A nanobody against a nucleotide modification associated protein, mutant by mutant

The target is a nucleotide modification associated domain-containing protein from Pseudomonadota, and the binder is a nanobody. Residues are numbered sequentially along each chain as shown.

Target sequence: MKIVFSRKGFDTGSGGGASPVVDGRPVSLPIPERRGRGIPYGALGLGDAVAAASRGRVTADDPCHLDPMFENGRCAFGQAGAAQAHLANRGVGAGDVFLFFGLFETPGTRERHHRIFGALEVEEVVPLGPAPDAAGQPHGFTRRHPHTEGRWPAANALYLGRGTLARTAPDALRLTRPGGPLCHWRVPDWLREAGLSYHAHPDRWSEPGILRSVSRGQEFVCDAGDRPEARDWLAAMLGRIAAAG

Starting nanobody sequence: QVQLQESGGGLVQAGGSLTLSCAVSGLTVSNNTLGWFRQAPGKEREFVAAIEGDSRFTYYTDSVKGRFTISRDNAKNTVFLQMNSLKPEDTAVYYCAANTSQFRLLLRYPRGYHYWGQGTQVTVSS

In silico complex, binder last:
């Protein structure tokens, strides 16, 4: 079983700010759509949130790259280019799990941290290629998925399965250690033994229970194998993500 | 209101058999994951078996594979646990549970189930 830490939402390089926690709920702000097509943030009710987070650089009228998409307990996640080639080369597919994380800002203190805010339990991978059309649109989604339209690198695919957004922001879903720095993550001991892609250098694991995460990159793959402690940790994370508020 | 009612527990000698039943109301067994859990005295509630809604997939803990069979009757909205070759280690309160949550991984964990029966005692004498 593979576990993927998948970076999503606004950050300094994409959107120009952090996603908010609103009334105890993490609100991941999808990044702006660069290809000039997409649902505007205002149509998602995110206009005020993106304007505040970006200091006005992103507005309600701007097109949104709405990915991953969540509807009725289902998730559609698109990936392309080098990031998709990495997932494919690592054999990420049916039976594997994405943990979506991003940059968030704590209300009041305005402290920035990385947090898990959603998950996808993969059932299917659909190759789309560089020039997808409406035939690639996943069944059961009312909105057009961004990866099913426009032009892409040849490595362009959808990951489909069971998924939901967290309705709360518990400390257990927070990655960044108290007091920071931002890229210093609290991680279970088994993750060091299993390894994480792009994190092979021993210096990233030098402090027990802490990972010095890379500041860039989207898809960090762990091959957890059949480790019972990894399965139990993942069930605890998924249970917190699926919990009602 | 969703209700789960277990029956069929009792006292049985080692090597014997029992069939547990779980009558379900307020949800449809063909649309939900149904599971059996057990709790021995002084132990935590542990996974025994599960059956997915419309799929044919069944799941078992290793200690019961080849001895226990989970099944369902959609017309009666009932789930069964056939327990064969019973051992003293199988002595526990057996619970029926229903999972309406999204994640398949959670079907092996009590936290993945939203509705629970009251339990039925199974005692296996040596």
């Amino acid at each position: 079983m593979k576990i993927v830490f998948s970076r999503k939402g606004f950050d300094t390089g994409s959107g120009g700010g952090a996603s908010p926690v609103v009334d105890g709920r993490p609100v991941s702000l999808p990044i702006p759509e660069r290809r000039g097509r997409g649902i505007p943030y205002g149509a998602l009710g995110l206009g005020d949130a993106v304007a505040a987070a970006s200091r006005g650089r992103v507005t309600a009228d701007d097109p949104c790259h709405l990915d991953p998409m969540f509807e009725n307990g289902r998730c559609a996640f698109g990936q392309a280019g080098a990031a998709q080639a990495h997932l494919a080369n690592r054999g990420v597919g049916a039976g594997d799990v994405f943990l979506f994380f991003g940059l968030f800002e704590t209300p009041g203190t305005r402290e920035r941290h990385h947090r898990i805010f959603g998950a996808l339990e993969v059932e299917e991978v659909v190759p789309l290629g560089p020039a997808p059309d409406a035939a690639g649109q996943p069944h059961g989604f009312t909105r057009r998925h961004p990866h099913t339209e426009g032009r892409w690198p040849a490595a362009n695919a959808l990951y489909l399965g069971r998924g939901t957004l967290a309705r709360t922001a518990p400390d257990a879903l927070r990655l960044t250690r108290p007091g920071g720095p931002l890229c210093h993550w609290r991680v279970p001991d088994w993750l060091r033994e299993a390894g994480l892609s792009y994190h092979a250098h021993p210096d990233r694991w030098s402090e027990p229970g802490i990972l010095r995460s890379v500041s860039r990159g989207q898809e960090f793959v762990c091959d957890a194998g059949d480790r019972p402690e990894a399965r139990d940790w993942l069930a605890a994370m998924l249970g917190r993500i699926a919990a009602a508020g | 209101q969703v209700q789960l009612q277990e029956s069929g527990g009792g006292l049985v000698q080692a090597g014997g058999s029992l069939t547990l039943s779980c009558a379900v109301s307020g949800l449809t067994v063909s649309n939900n994951t149904l599971g059996w859990f057990r709790q021995a005295p002084g132990k935590e509630r542990e996974f025994v078996a599960a059956i997915e809604g419309d799929s044919r997939f069944t799941y078992y803990t290793d200690s019961v594979k080849g001895r226990f069979t989970i099944s369902r009757d959609n017309a009666k909205n009932t789930v069964f646990l056939q327990m064969n070759s019973l051992k003293p280690e199988d002595t526990a309160v057996y619970y029926c549970a229903a999972n309406t949550s999204q994640f398949r991984l959670l079907l092996r964990y009590p936290r993945g189930y939203h509705y629970w029966g009251q339990g039925t005692q199974v005692t296996v004498s040596s």

All structures and effects described here are computed: they come from a structure prediction model's view of the interface, and no experiment has confirmed them.

The first mutant carried two changes in CDR3 of the nanobody, Arg104Leu and Arg111Gly. In the starting design, which served as the first baseline, the backbone of Arg104 hydrogen-bonded to the target's Glu121, while its side chain lay against the target's Arg162, a residue of like charge. The Arg111 side chain hydrogen-bonded to the backbone of the target's Ala236 and sat near another positive residue, the target's Arg240. Together the changes were predicted to be strongly deleterious, and the baseline stayed as it was. The model no longer settled on a trustworthy arrangement of the two proteins, so there were no new contacts to read. Glycine makes a loop more flexible, which may have contributed, but this mutant cannot separate the two changes.

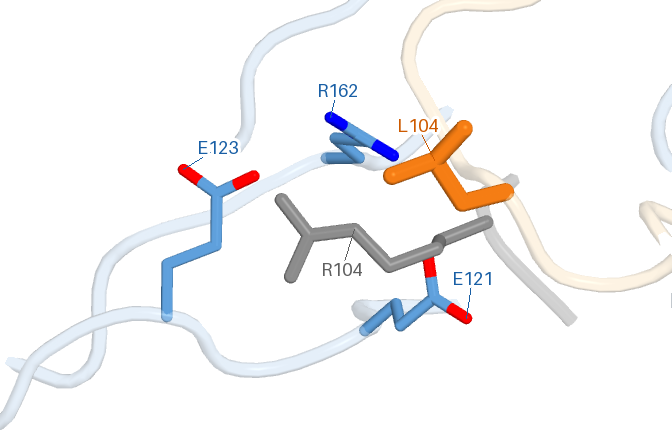
Arg104Leu in the baseline pose, with the old side chain in gray, the new one in orange and the target's Glu121, Glu123 and Arg162 in blue. Here and below, any dashes link polar atoms that lie close in one sampled model; a bond that most other predictions lack is treated as absent in the text.

The second mutant had a single change, Thr33Ser, in CDR1. Thr33 made no lasting contact with the target. The change was predicted to be beneficial, and this mutant became the new baseline. Ser33 did not touch the target either. The visible difference was at a distance, where the binder's Arg104 now formed a salt bridge with the target's Glu123. Serine is slightly smaller than threonine, but the contacts do not show how that would lead to the new salt bridge, so any effect is best regarded as indirect.

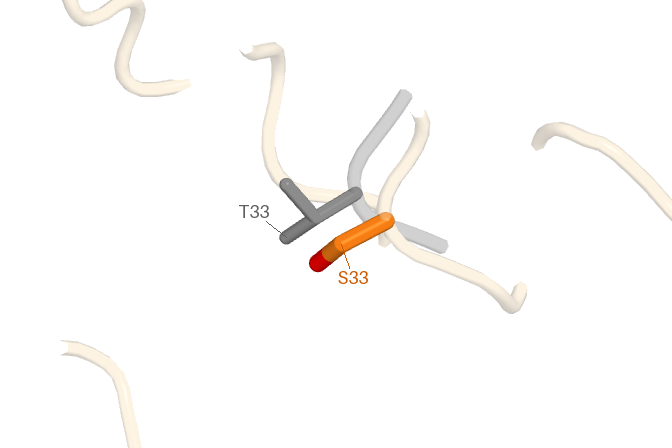
Thr33Ser, with no target residue close enough to be drawn.

Next came Glu52Arg in CDR2 together with Phe103Leu in CDR3. Glu52 formed a salt bridge with the target's Arg162. Phe103 lay against a broad patch of the target made up of Ala119, Glu121, Gly163, Thr164, Leu238 and Ala242. Predicted affinity was far lower, and the baseline did not change. No reliable pose came out of the prediction. A likely factor is that Arg52 would bring a positive charge toward the target's positive Arg162, where a negative one had been. Leucine at 103 is also smaller than phenylalanine and lacks its aromatic ring, and the two effects cannot be told apart here.

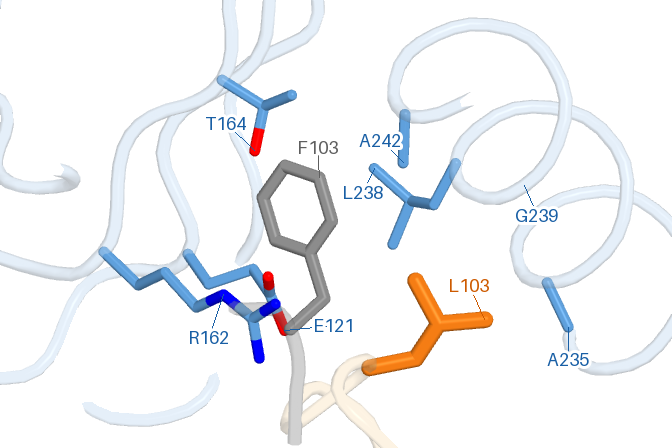
Phe103Leu, with the target's Glu121, Arg162, Thr164, Ala235, Leu238, Gly239 and Ala242.

Another pair followed: Glu52Asp, which kept the negative charge on a shorter side chain, and Tyr109Ser in CDR3. Glu52 still held its salt bridge to the target's Arg162. Tyr109 rested on the target's Arg231, Asp232 and Ala235 and hydrogen-bonded to Asp232. This mutant was expected to bind less well, by a plain margin, and it was set aside. The nanobody had shifted to a different pose, in which Asp52 paired with the target's Arg25 and Ser109 had no lasting contact. Serine is probably too small to stand in for tyrosine, though the shorter acid at 52 may also have played a part in the move.

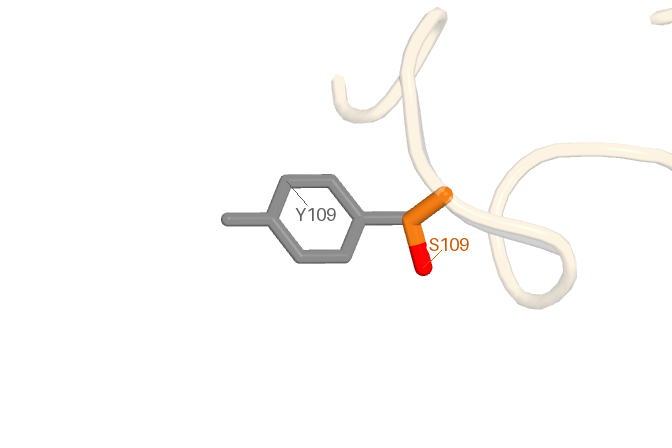
Tyr109Ser, with the old binder laid onto the new pose and no target residue close enough to be drawn.

Leu105Phe was tried alone. The backbone of Leu105 hydrogen-bonded to the target's Glu121, and its side chain nestled among the target's Arg231, Leu234, Ala235 and Leu238. The change was predicted to be severely harmful, so the baseline held. The model could not place this mutant with confidence. Both side chains are nonpolar, so size is the more likely problem: the bulkier aromatic ring may not fit where leucine did.

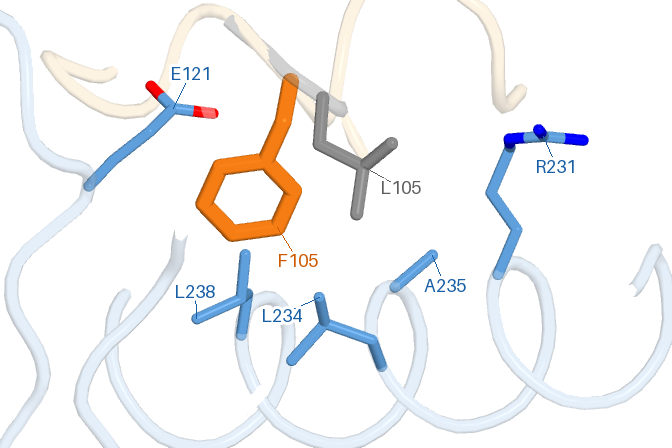
Leu105Phe in the baseline pose, with the target's Glu121, Arg231, Leu234, Ala235 and Leu238.

The following mutant combined Asp54Asn in CDR2 with Gln102Pro in CDR3. Asp54 had no lasting contact with the target. Gln102 lay on the target's Gly73, and its backbone hydrogen-bonded to the target's Arg162. The pair was expected to help, and it was carried forward as the new baseline. Pro102 kept the backbone hydrogen bond and now covered the target's Gly73, Gly163 and Thr164. Its neighbor Phe103 gained a contact with the target's Ile241 and lost one with Glu121. Proline is nonpolar and stiffens a chain, which may suit this stretch of the loop, but Asn54 arrived at the same time and could share the credit.

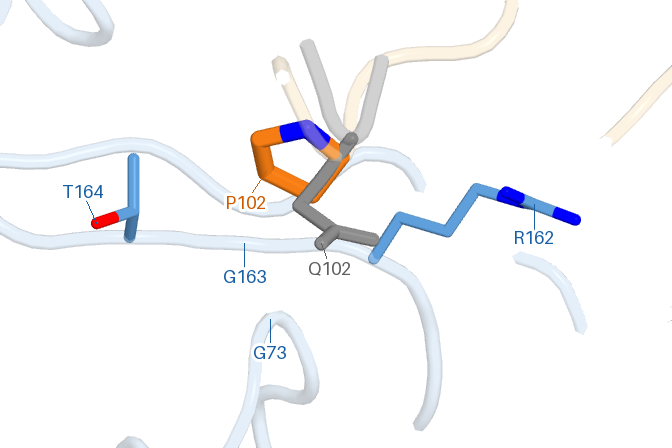
Gln102Pro, with the target's Gly73, Arg162, Gly163 and Thr164.

Two arginines of CDR3 were then replaced by nonpolar residues, in Arg108Phe and Arg111Val. Arg108 made no lasting contact, while Arg111 lay against the target's Ala236. Predicted affinity was higher, and the baseline moved to this mutant. The new contacts offer little explanation. Phe108 touched nothing on the target for long, and Val111 only grazed the target's Ala235. Elsewhere, Phe103 regained the target's Glu121, while the binder's Arg104 gave up its salt bridge with Glu123 and no longer sat so close to the like-charged Arg162. Which of the two changes mattered, and why, remains open.

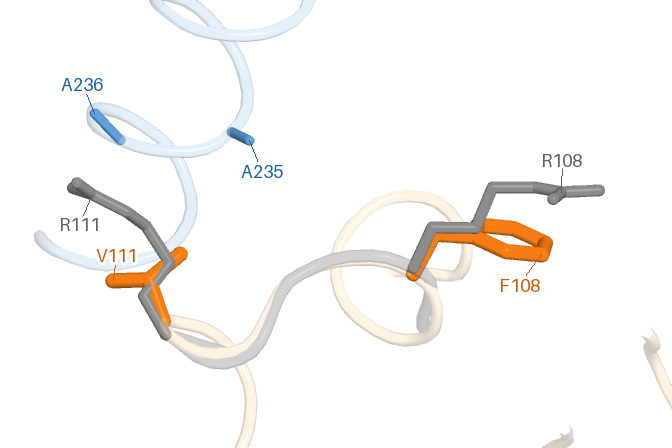
Arg108Phe and Arg111Val, with the target's Ala235 and Ala236.

Leu106Phe was a single change in the same loop. Leu106 sat on the target's Ala235, Leu238 and Gly239. The mutant was predicted to be much worse, and the baseline was retained. Phe106 still touched Ala235 and Leu238 but lost Gly239, and the damage spread: Pro102 lost the target's Gly73, Phe103 lost Ile241 and Leu105 lost Arg231. The binder's Arg104 also came back close to the target's Arg162. A larger side chain at 106 may have pushed its neighbors out of place.

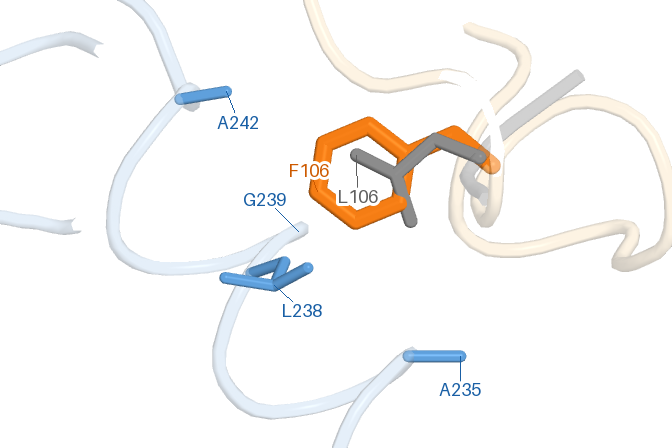
Leu106Phe, with the target's Ala235, Leu238, Gly239 and Ala242.

The next mutant made two nonpolar residues smaller, Phe103Val and Leu106Ala. By now Phe103 touched the target's Ala119, Glu121, Arg162, Gly163, Thr164, Leu238, Ile241 and Ala242, and Leu106 held the three contacts just described. A large loss of affinity was predicted, and the baseline stayed in place. The model found no dependable pose. Both replacements are still nonpolar, so the likely cost was size, with less surface available to cover the target. How much each position contributed is unknown.

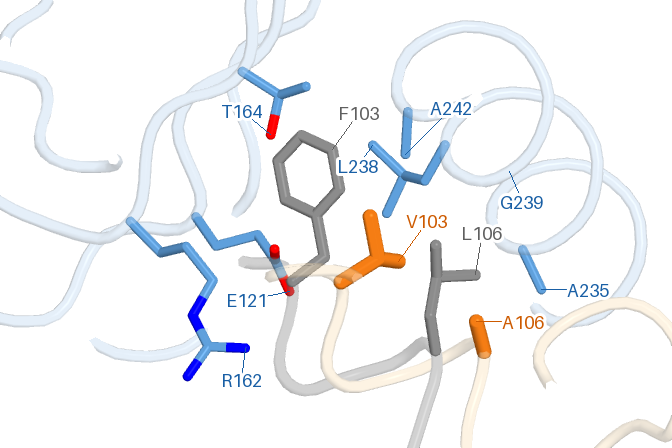
Phe103Val and Leu106Ala, with the target's Glu121, Arg162, Thr164, Ala235, Leu238, Gly239 and Ala242.

Leu106Met exchanged one nonpolar side chain for another of similar size, at a position that touched the target's Ala235, Leu238 and Gly239. Even so, it was expected to hurt badly, and it was not kept. Met106 touched the same three target residues, so the contacts do not explain the result. Methionine's chain is more flexible than leucine's, and holding it still may carry a cost, but that is only a possibility.

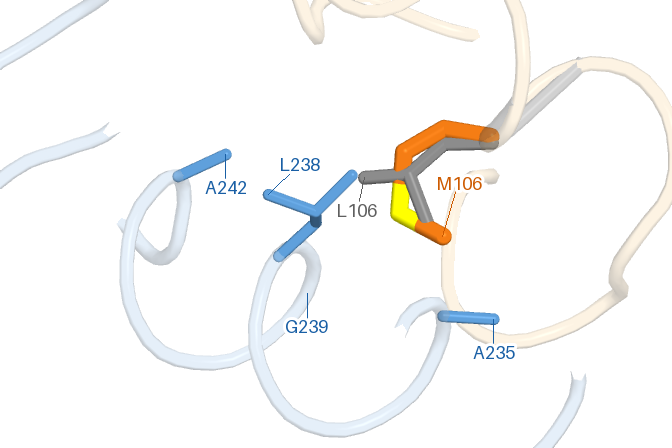
Leu106Met, with the target's Ala235, Leu238, Gly239 and Ala242.

Phe103Asp and Leu106Glu put two acids where the baseline had its broad aromatic contact and the neighboring leucine. The pair was predicted to be highly deleterious and was dropped. Once more the model gave no arrangement to rely on. Negatively charged side chains are poorly suited to surroundings that include the target's Leu238, Ile241 and Ala242, which probably accounts for much of the loss, although the two changes were not separated.

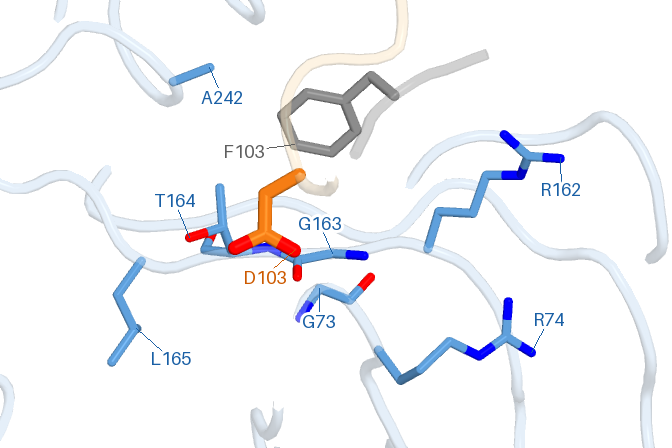
Phe103Asp in the baseline pose, with the target's Gly73, Arg74, Arg162, Gly163, Thr164, Leu165 and Ala242.

Tyr109Ser then appeared by itself, on the current baseline. Tyr109 still lay on the target's Arg231, Asp232 and Ala235, with its hydrogen bond to Asp232. Predicted affinity fell sharply, and the baseline was unchanged. Ser109 made no lasting contact. Leu105 lost the target's Arg231 and Leu234, and Phe103 lost Ile241, while small gains by Pro102, Leu105 and Val111 did not make up the difference. Here the loss belongs to position 109 alone, and the short serine probably could not reach what tyrosine had held.

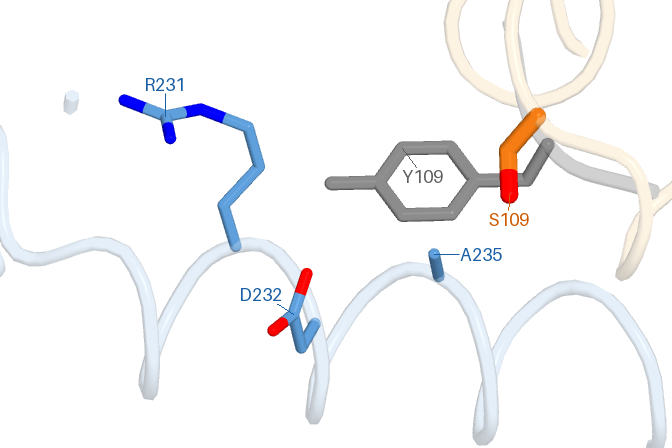
Tyr109Ser, with the target's Arg231, Asp232 and Ala235.

Leu105Arg and Leu106Met came as a pair. Leu105 had its backbone hydrogen bond to the target's Glu121 and its side chain against Arg231, Leu234, Ala235 and Leu238; Leu106 was as before. The mutant was predicted to be far worse, and the baseline stood. It had no trustworthy pose. Met106 had already been strongly harmful alone in the predictions, so the share owed to Arg105 is uncertain, though a positive charge near the target's Arg231 would be expected to be unwelcome.

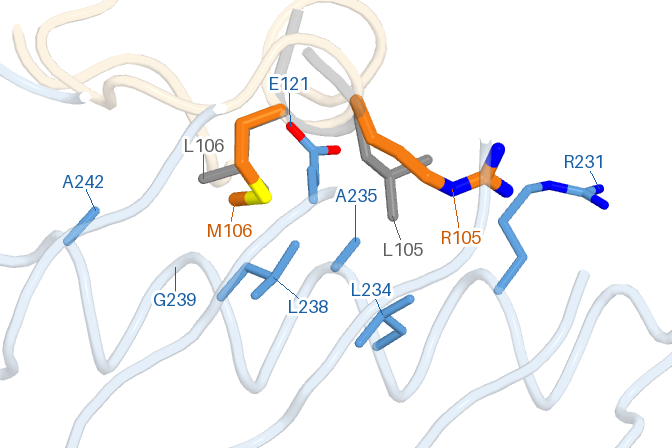
Leu105Arg and Leu106Met in the baseline pose, with the target's Glu121, Arg231, Leu234, Ala235, Leu238, Gly239 and Ala242.

Asn99Ser and Val111Ile were both modest changes in CDR3. Asn99 had no lasting contact with the target, and Val111 only brushed Ala235. Together they were predicted to be neutral, and the baseline was not replaced. Ile111 reached the target's Gly239, while Phe103 lost its contact with Ile241. One small gain against one small loss would fit a result that hardly moved.

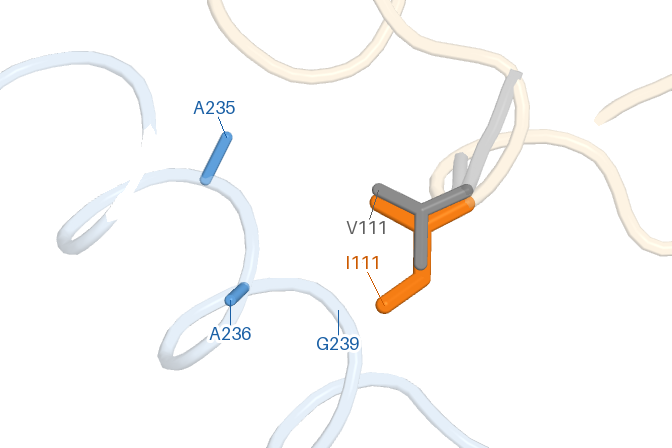
Val111Ile, with the target's Ala235, Ala236 and Gly239.

Phe103Ser and Tyr109Lys altered both aromatic contact residues of CDR3 at once: Phe103 with its wide patch, and Tyr109 with the target's Arg231, Asp232 and Ala235. The pair was expected to be very harmful, and the baseline remained. The prediction again yielded no firm pose. Serine is small and polar, and so a poor replacement for phenylalanine on this patch. Lysine could in principle attract the target's Asp232, but it would also face the positive Arg231, and the mutant does not show which change cost more.

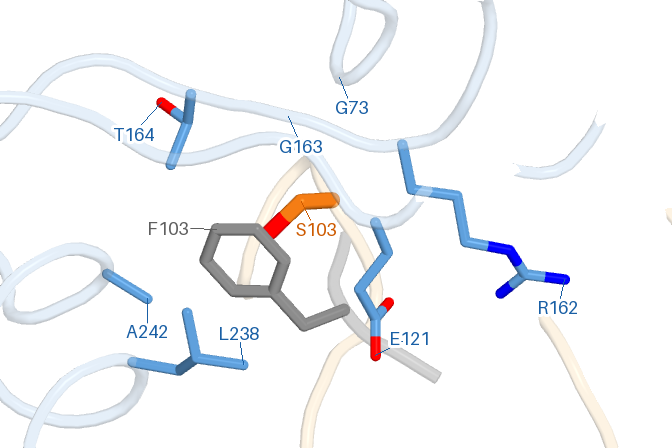
Phe103Ser in the baseline pose, with the target's Gly73, Glu121, Arg162, Gly163, Thr164, Leu238 and Ala242.

Tyr59Glu in CDR2 was paired with Phe103Asn in CDR3. Tyr59 had no lasting contact with the target, whereas Phe103 had its full set. Predicted affinity was much lower, and this mutant was not adopted. Here too the pose was unreliable. Asparagine is smaller than phenylalanine and polar, which probably suits the patch badly, but a contribution from the new charge at 59 cannot be excluded.

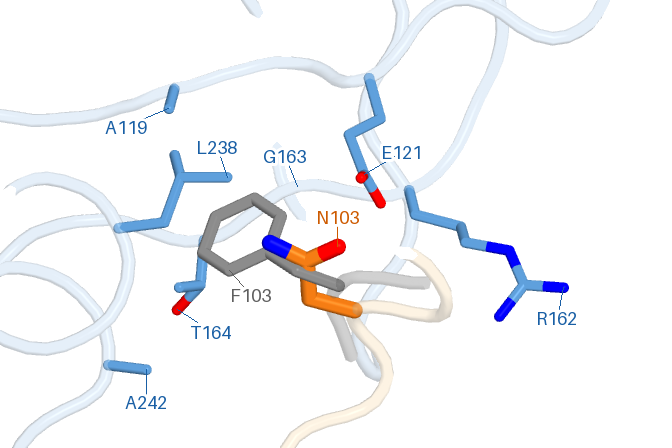
Phe103Asn in the baseline pose, with the target's Ala119, Glu121, Arg162, Gly163, Thr164, Leu238 and Ala242.

Tyr109Trp kept an aromatic ring at 109 but made it larger and removed the hydroxyl group. The old tyrosine touched the target's Arg231, Asp232 and Ala235 and hydrogen-bonded to Asp232. The change was predicted to be strongly deleterious, and the baseline was kept. Trp109 held on only to Arg231. Phe103 lost the target's Glu121 and Ile241, and Leu105 lost Arg231. An aromatic ring alone was apparently not enough, and the extra bulk or the lost hydrogen bond may explain why.

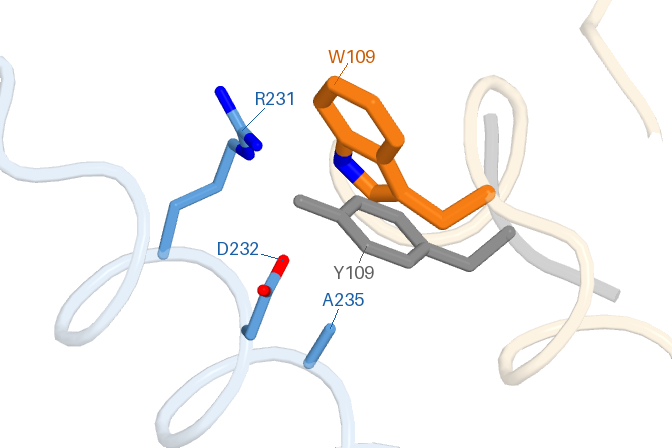
Tyr109Trp, with the target's Arg231, Asp232 and Ala235.

The best design overall was therefore the baseline set by the Arg108Phe and Arg111Val mutant. It carried five changes from the start, Thr33Ser, Asp54Asn, Gln102Pro, Arg108Phe and Arg111Val, and its predicted affinity was far higher than that of the starting nanobody.

Final nanobody sequence: QVQLQESGGGLVQAGGSLTLSCAVSGLTVSNNSLGWFRQAPGKEREFVAAIEGNSRFTYYTDSVKGRFTISRDNAKNTVFLQMNSLKPEDTAVYYCAANTSPFRLLLFYPVGYHYWGQGTQVTVSS

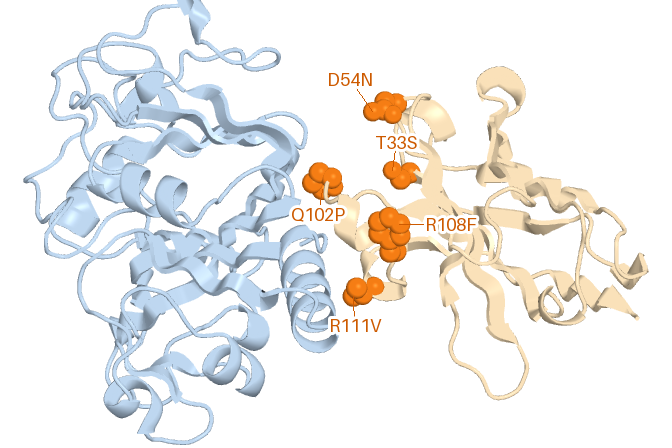
The whole final complex, with the target in pale blue, the binder in pale orange and the side chains that differ from the start as orange spheres.

What this target wants, according to the predictions, is a CDR3 loop with well-fitted nonpolar side chains set against the helical stretch from Arg231 to Ala242 and the neighboring strands. At 103 they favor a large aromatic residue: leucine, valine, aspartate, serine and asparagine all came out far worse, though always beside a second change. At 105 and 106 they favor leucine itself. Phenylalanine was strongly harmful alone at either position, as was methionine at 106, so being nonpolar is not sufficient. Tyrosine is favored at 109, where both serine and tryptophan failed by themselves in the predictions.

Around this core the evidence is softer. Proline at 102 came with a gain, shared with Asn54. An acid at 52 makes sense opposite the target's Arg162, but it was tested only in pairs. Arg104 was changed only once, also in a pair, so its value is unproven. At 111, valine arrived in a beneficial pair and isoleucine in a neutral one, while glycine was part of a harmful pair. Serine at 33 helped in the predictions without touching the target, a reminder that residues outside the contact surface can matter. What the predictions advise against is bulk at 105 or 106, small or polar replacements at 103, and any loss of tyrosine at 109; new positive charge near the target's Arg162 or Arg231 also looks unwise, though no mutant tested that alone.